Nanobody substitutions against an acyl carrier protein

The site on this acyl carrier protein from Enterobacterales is mostly helical, with aliphatic side chains lying among glutamates. A binder faces a mixed chemical problem here: covering nonpolar surface releases ordered water, but covering a carboxylate takes away water that stabilizes its charge.

Target sequence: MSHENIHARLKELVAEILEVDSAEIAEDALFKTEFGADSITGIEILAAIEAEFGIHLPESHIEKMTDMNSIYTMMQEISATQLEETGQ

Starting nanobody (VHH): QVQLVESGGGLVQAGGSLRLSCAASGFTERIQLMGWYRQAPGKEREFVAAIIARSGNTYYADSVKGRFTISRDNAKNTVYLQMNSLKPEDTAVYYCAVMALGRSPGGRISTYWGQGTQVTVSS

Structure prediction before any mutation:
């Protein structure tokens, strides 16, 4: 899946959880202040990402479920870590 | 015909314990998250605890951490909330919630709610 496809799918998942149109989500918009996200929202996003991409996310990654920039940065870091572990 | 059936609520003295159950049935979507919320009179509904179906990882609101334990029966799609050291502030209607994802790529997310079970903690 390309980087653009991953970002678009992440945004769709987040938009459905926040109950807004994906076009309404600016990349740096904080979910809590802009969309009324509550304490479960980060957990919902984490669970959706694990299911969609078939990956495991540590509990500490809930702290990163604050805006689209933070989520996408997390996904890029995971991809980089996977490449280093394979040593290819 | 998704059904979420809560049970286990009741009246208990402060310091006591209760165990809530939620039986989930009729899902054709993939269950991703099962959890508990509560709503006290005059207050907004608030998150209590959740368990991720795939990993088994658990999460708790700060107000209940260390006192409540969420768990799941893998065989029965049943989630439990063990509530220990109960306080009058825990008095609320407790709702089971399930987040499910459609089976196809690009599938939709749906959230399902139970009817609620009353927990009353007397001092």
């Amino acid at each position: 899946m390309s980087h653009e496809n991953i970002h678009a799918r992440l945004k769709e998942l987040v938009a459905e959880i926040l109950e807004v149109d994906s076009a309404e989500i600016a990349e740096d918009a904080l979910f809590k202040t802009e969309f009324g996200a509550d304490s479960i929202t980060g957990i919902e996003i984490l669970a959706a990402i694990e299911a969609e991409f078939g990956i495991h996310l540590p509990e500490s990654h809930i702290e990163k479920m604050t805006d689209m920039n933070s989520i996408y940065t997390m996904m890029q870091e995971i991809s980089a870590t996977q490449l280093e572990e394979t040593g290819q | 015909q998704v059904q979420l059936v809560e049970s286990g609520g009741g009246l208990v003295q402060a310091g006591g314990s209760l165990r809530l159950s939620c039986a989930a049935s009729g899902f054709t979507e993939r269950i991703q998250l099962m959890g508990w919320y509560r709503q006290a009179p005059g207050k907004e509904r608030e998150f209590v605890a959740a368990i991720i179906a795939r990993s088994g990882n658990t999460y708790y609101a700060d107000s209940v951490k260390g006192r409540f334990t969420i768990s799941r029966d893998n065989a029965k799609n049943t989630v439990y909330l063990q509530m220990n050291s109960l306080k009058p502030e825990d008095t609320a209607v407790y709702y089971c919630a399930v987040m499910a994802l459609g089976r196809s790529p690009g599938g939709r997310i749906s959230t399902y709610w139970g009817q609620g079970t009353q927990v009353t903690v007397s001092s």

Residues are numbered sequentially along each chain, not by an antibody scheme. Structures and outcomes are computed rather than measured, with each effect drawn from a comparison of predicted interfaces. Every candidate carries nanobody substitutions made on the template, the best design so far, and is judged against it.

1. I52->F + Y59->S is predicted to weaken binding. In the template's CDR2, I52 rests against target A47, while Y59 covers target I43, E59 and I62. The candidate cannot be placed reliably, so its contacts are unknown. Serine may leave the two isoleucines uncovered, or phenylalanine may crowd the helix at A47.

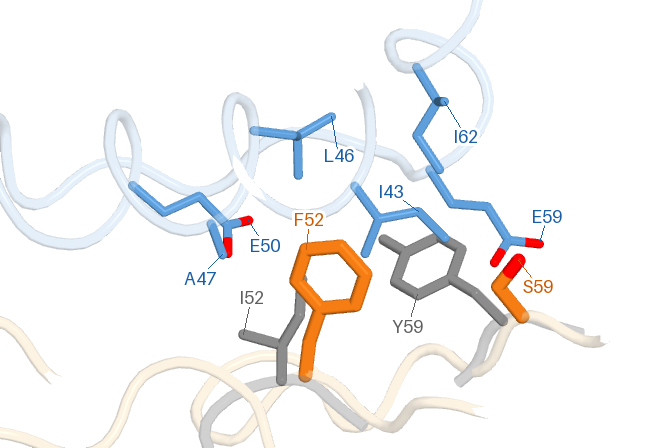
Y59->S and I52->F near target I43, A47, E59 and I62, with old side chains in gray, new ones in orange and target residues in blue. Each close-up shows one of several predicted models, with close polar atoms joined by dashes; only those that persist from model to model count as bonds in the text.

2. A53->V + Y59->F is predicted to strengthen binding, and both CDR2 substitutions enter the template. Binder F59 meets target I43, E59 and I62 just as tyrosine does, while neither residue at position 53 makes a lasting contact. A ring without a hydroxyl may be easier to bury beside isoleucines, but valine could also help by shaping the loop, and the two effects cannot be separated.

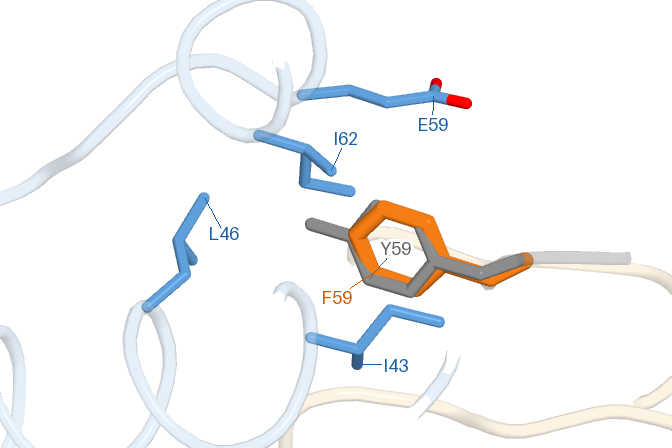
Y59->F beside target I43, L46, E59 and I62.

3. L101->V + G106->D, both in CDR3, is predicted to weaken binding sharply. Template L101 lies against target A51 and E52, and G106 grazes target R9. No dependable pose emerges. Valine may be too short to reach the helix, and aspartate, although complementary to arginine in charge, may restrict a loop that needs glycine's flexibility.

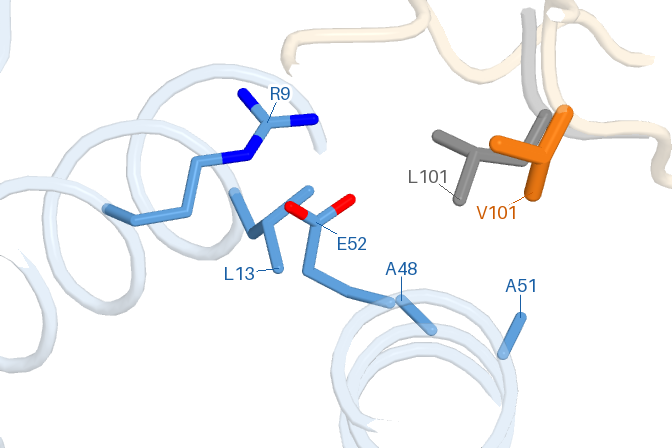
L101->V laid onto the earlier design's pose, with target R9, L13, A48, A51 and E52.

4. With R54->F + F59->L, binding is predicted to weaken greatly. In the template, R54 of CDR2 contacts target E50 and G54 and hydrogen-bonds to the G54 backbone. A phenylalanine side chain cannot make that bond, and leucine at 59 offers target I43 and I62 no flat ring. Either loss could matter, though the candidate's placement is unresolved.

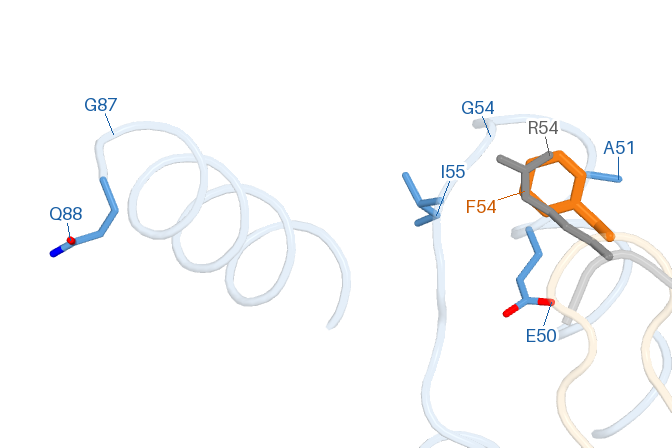
R54->F with target E50, A51, G54 and I55.

5. F59->W + G106->K is predicted to weaken binding. The template's ring contact with target I43, E59 and I62 cannot be followed into this candidate, whose pose is uncertain. An indole may be too large for that patch, and lysine could bring a positive charge close to target R9.

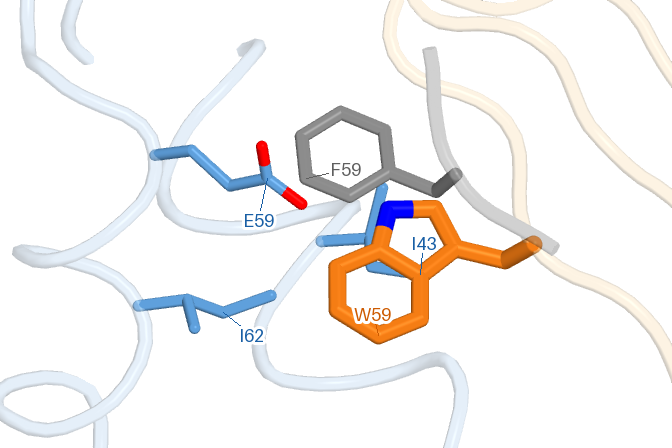
F59->W beside target I43, E59 and I62.

6. For F59->T + R108->N, the prediction is much weaker binding. Template R108, in CDR3, lies along target E16 and forms a salt bridge with it, which neutral asparagine cannot do. Threonine also has far less surface than phenylalanine to offer target I43 and I62. With no trustworthy pose, damage to both contacts remains an inference.

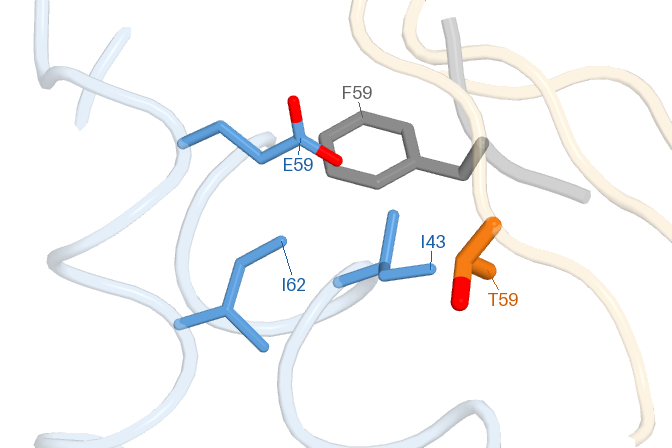
F59->T with target I43, E59 and I62.

7. R30->W + F59->I is predicted to weaken binding. In the template's CDR1, R30 hydrogen-bonds to the backbone of target A51. A rigid tryptophan may fail to reproduce that bond, and branched isoleucine may fit target I43 and I62 less well than a ring. The modelled complex is too uncertain to confirm either idea.

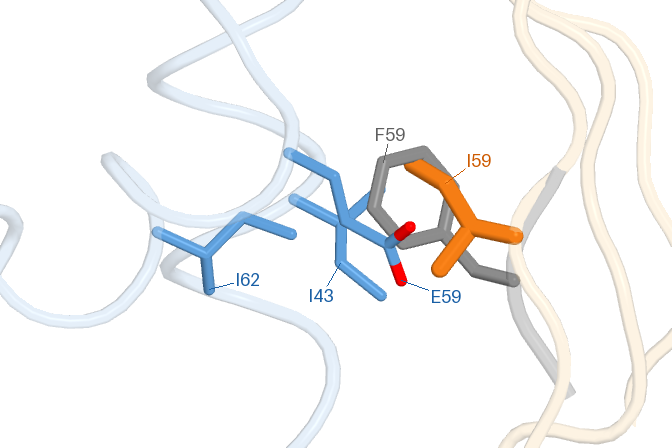
F59->I near target I43, E59 and I62.

8. R54->I + F59->Y also weakens predicted binding, and the nanobody finds no settled position. Isoleucine removes the arginine that reaches target E50 and the G54 backbone, while tyrosine returns a hydroxyl to the ring near target I43 and I62. The result fits a preference for phenylalanine at 59 without isolating it.

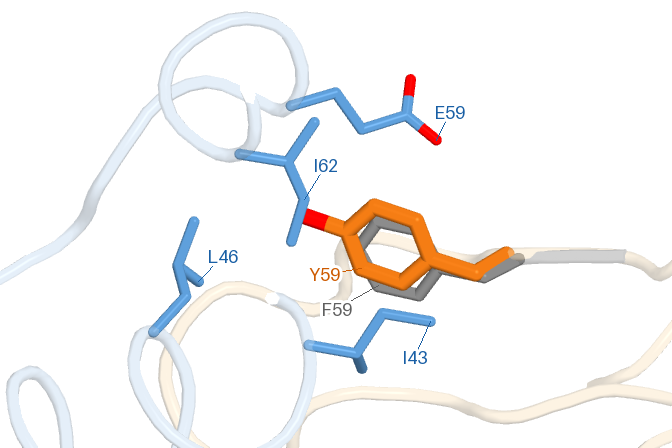
F59->Y beside target I43, L46, E59 and I62.

9. I52->A + R108->N is predicted to weaken binding. The new contacts cannot be read reliably, but alanine may leave a gap where I52 meets target A47, and asparagine gives up the charge that pairs with target E16. Candidate 6 shares R108->N and fares worse, suggesting that in this background I52->A costs less than F59->T.

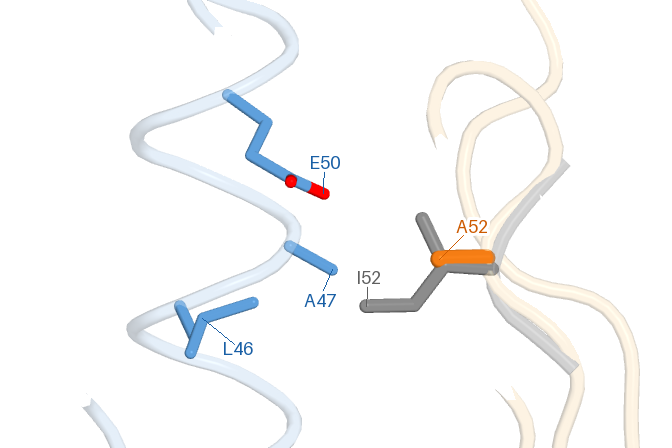
I52->A with target L46, A47 and E50.

10. I52->H + L101->A brings a large predicted weakening of binding. Both template residues are aliphatic and lean on one target helix, I52 at A47 and L101 at A51 and E52. A polar ring at the first position and a lone methyl at the second plausibly cover this helix poorly, although no credible pose is available to show it.

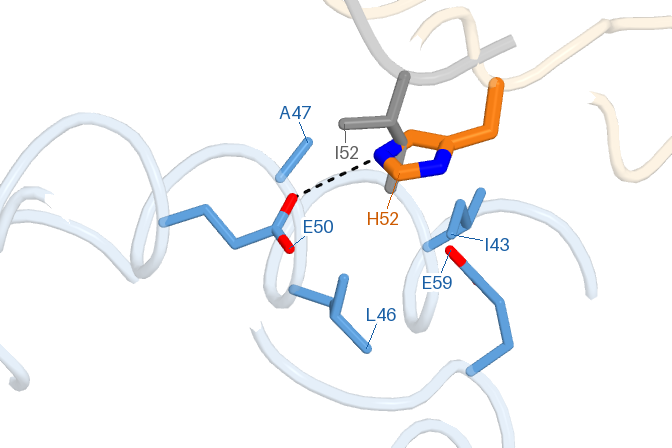
I52->H among target I43, L46, A47, E50 and E59.

11. S55->T + I109->V is predicted to leave binding about the same, and the template stays. Position 55 in CDR2 only brushes target E50 and H56 with either side chain. In CDR3, V109 loses the isoleucine's contact with target I17 but keeps both the packing and the backbone hydrogen bond with target E16. That main-chain bond may explain why a slightly smaller side chain is tolerated.

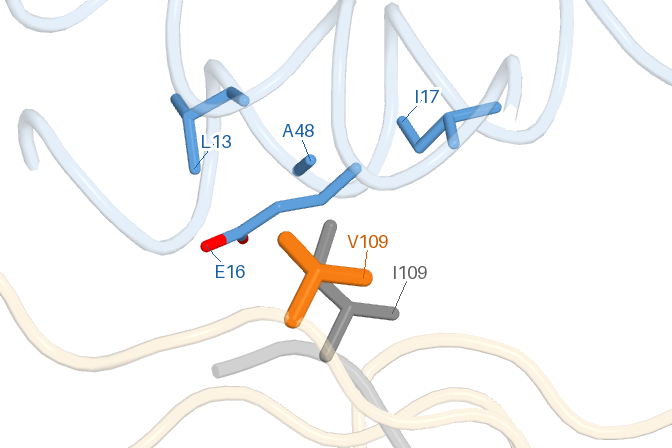
I109->V near target L13, E16, I17 and A48.

12. F59->Y + G106->I is predicted to weaken binding severely. The candidate has no reliable pose, so the contacts of position 59 with target I43, E59 and I62, and of 106 with target R9, cannot be traced. Candidate 8 carries the same tyrosine with a smaller penalty, suggesting that G106->I is more disruptive here than R54->I. Glycine's faint contact hardly explains this, so loop geometry may be involved.

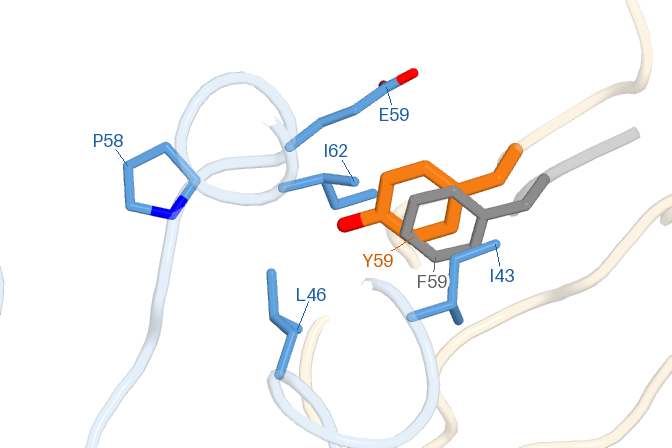
F59->Y with target I43, L46, P58, E59 and I62.

13. With T58->H + F59->K, binding is predicted to weaken. Template T58, in CDR2, just skims target E59. Lysine could in principle pair with that glutamate, but no well-defined complex supports this, and it replaces the ring covering target I43 and I62. Nonpolar coverage may matter more here than matching charge, though histidine could share the blame.

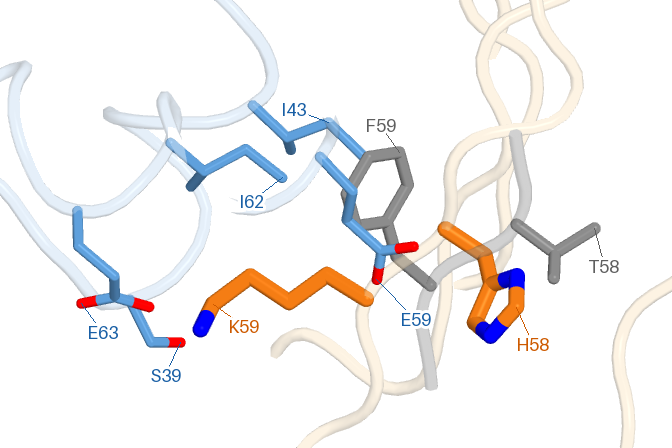
F59->K and T58->H near target S39, I43, E59, I62 and E63.

14. R30->M + Q32->L is predicted to strengthen binding greatly, and both CDR1 substitutions join the template. Whereas Q32 contacts target A51, L32 spreads across A47, A48 and A51. M30 only grazes A51, giving up the arginine's hydrogen bond to its backbone. Binder R54 also loses its contacts with target E50 and G54, including the hydrogen bond. The alanines' small methyl groups likely let leucine settle close to the helix, outweighing these losses, but M30 may contribute too.

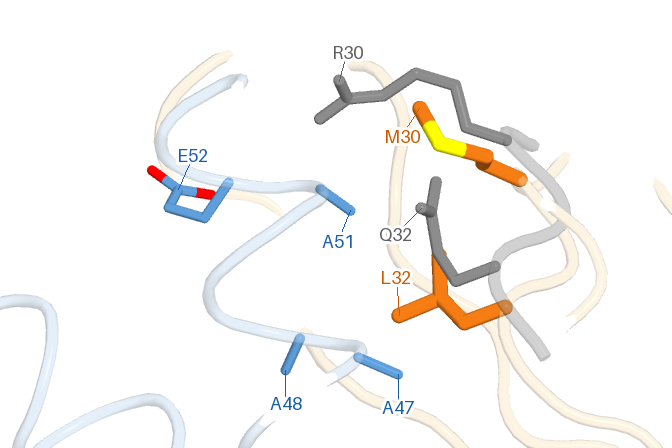
Q32->L and R30->M beside target A47, A48, A51 and E52.

15. L33->N + F59->L is predicted to weaken binding sharply. Template L33, in CDR1, sits against target I40, I43 and E44, so it shares I43 with binder F59. A polar amide at 33 and loss of the ring at 59 may together break up this nonpolar cluster, though the candidate's placement is too doubtful to tell.

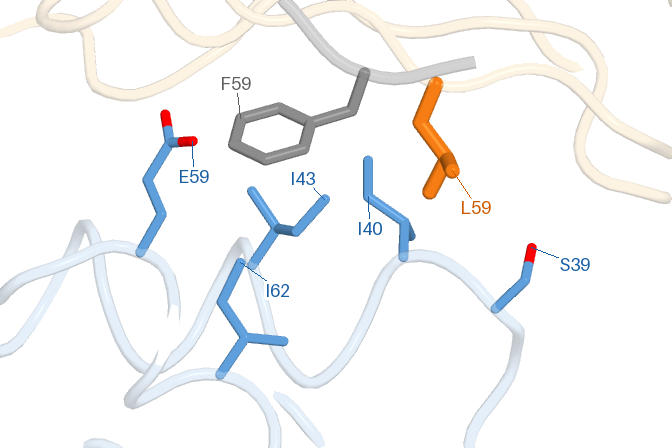
F59->L with target S39, I40, I43, E59 and I62.

16. G106->L + R108->N gives much weaker predicted binding, so the template is kept. Here the new contacts can be read: L106 touches target R9 as lightly as glycine does, and N108 still lies against target E16 but forms no salt bridge. The lost charge pair is a plausible cause, consistent with candidates 6 and 9, although leucine may also strain the loop.

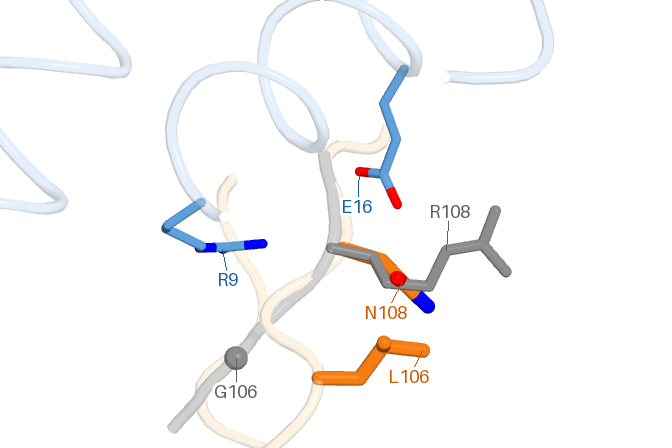
R108->N and G106->L beside target R9 and E16.

The best design is candidate 14, which carries R30->M + Q32->L + A53->V + Y59->F. It is predicted to bind far more strongly than the starting nanobody, and its interface is modelled with moderate confidence.

Final sequence: QVQLVESGGGLVQAGGSLRLSCAASGFTEMILLMGWYRQAPGKEREFVAAIIVRSGNTFYADSVKGRFTISRDNAKNTVYLQMNSLKPEDTAVYYCAVMALGRSPGGRISTYWGQGTQVTVSS

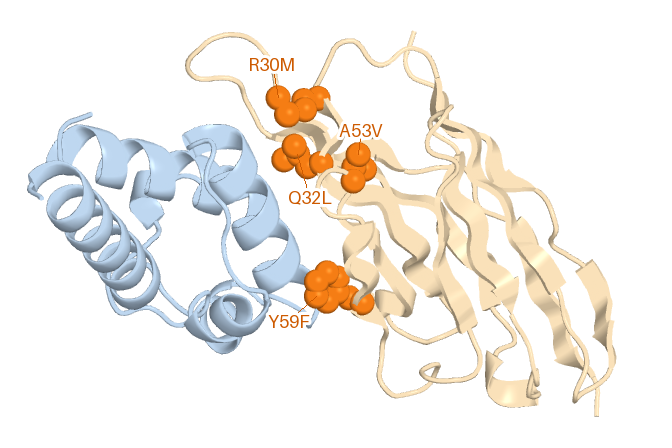
The whole final complex, with the target in pale blue, the binder in pale orange and side chains that differ from the start as orange spheres.

Against this target, the predictions favor well-fitted nonpolar side chains over the helical face. In CDR1, binder L32 covers target A47, A48 and A51, and L33 covers target I40, I43 and E44. In CDR2, binder F59 spans target I43, E59 and I62, with I52 now also meeting I43. Framework F47 and the CDR3 residues M99 and L101 extend the coverage to target I40, E44 and A51, respectively. The polar anchors lie in CDR3: a positive side chain at 108 pairs with target E16, while the backbones of G107 and I109 hydrogen-bond to target R9 and E16. Threonine at 55 and valine at 109 appear tolerated together.

The predictions disfavor replacing binder F59 or G106, removing the charge at 108, shortening L101, making L33 polar, or exchanging I52 for a ring or a much smaller residue. Nonpolar replacements of R54 also fare poorly, although that residue loses its contacts with target E50 and G54 in the best design. Because every candidate carries paired substitutions, these preferences for single positions remain inferences.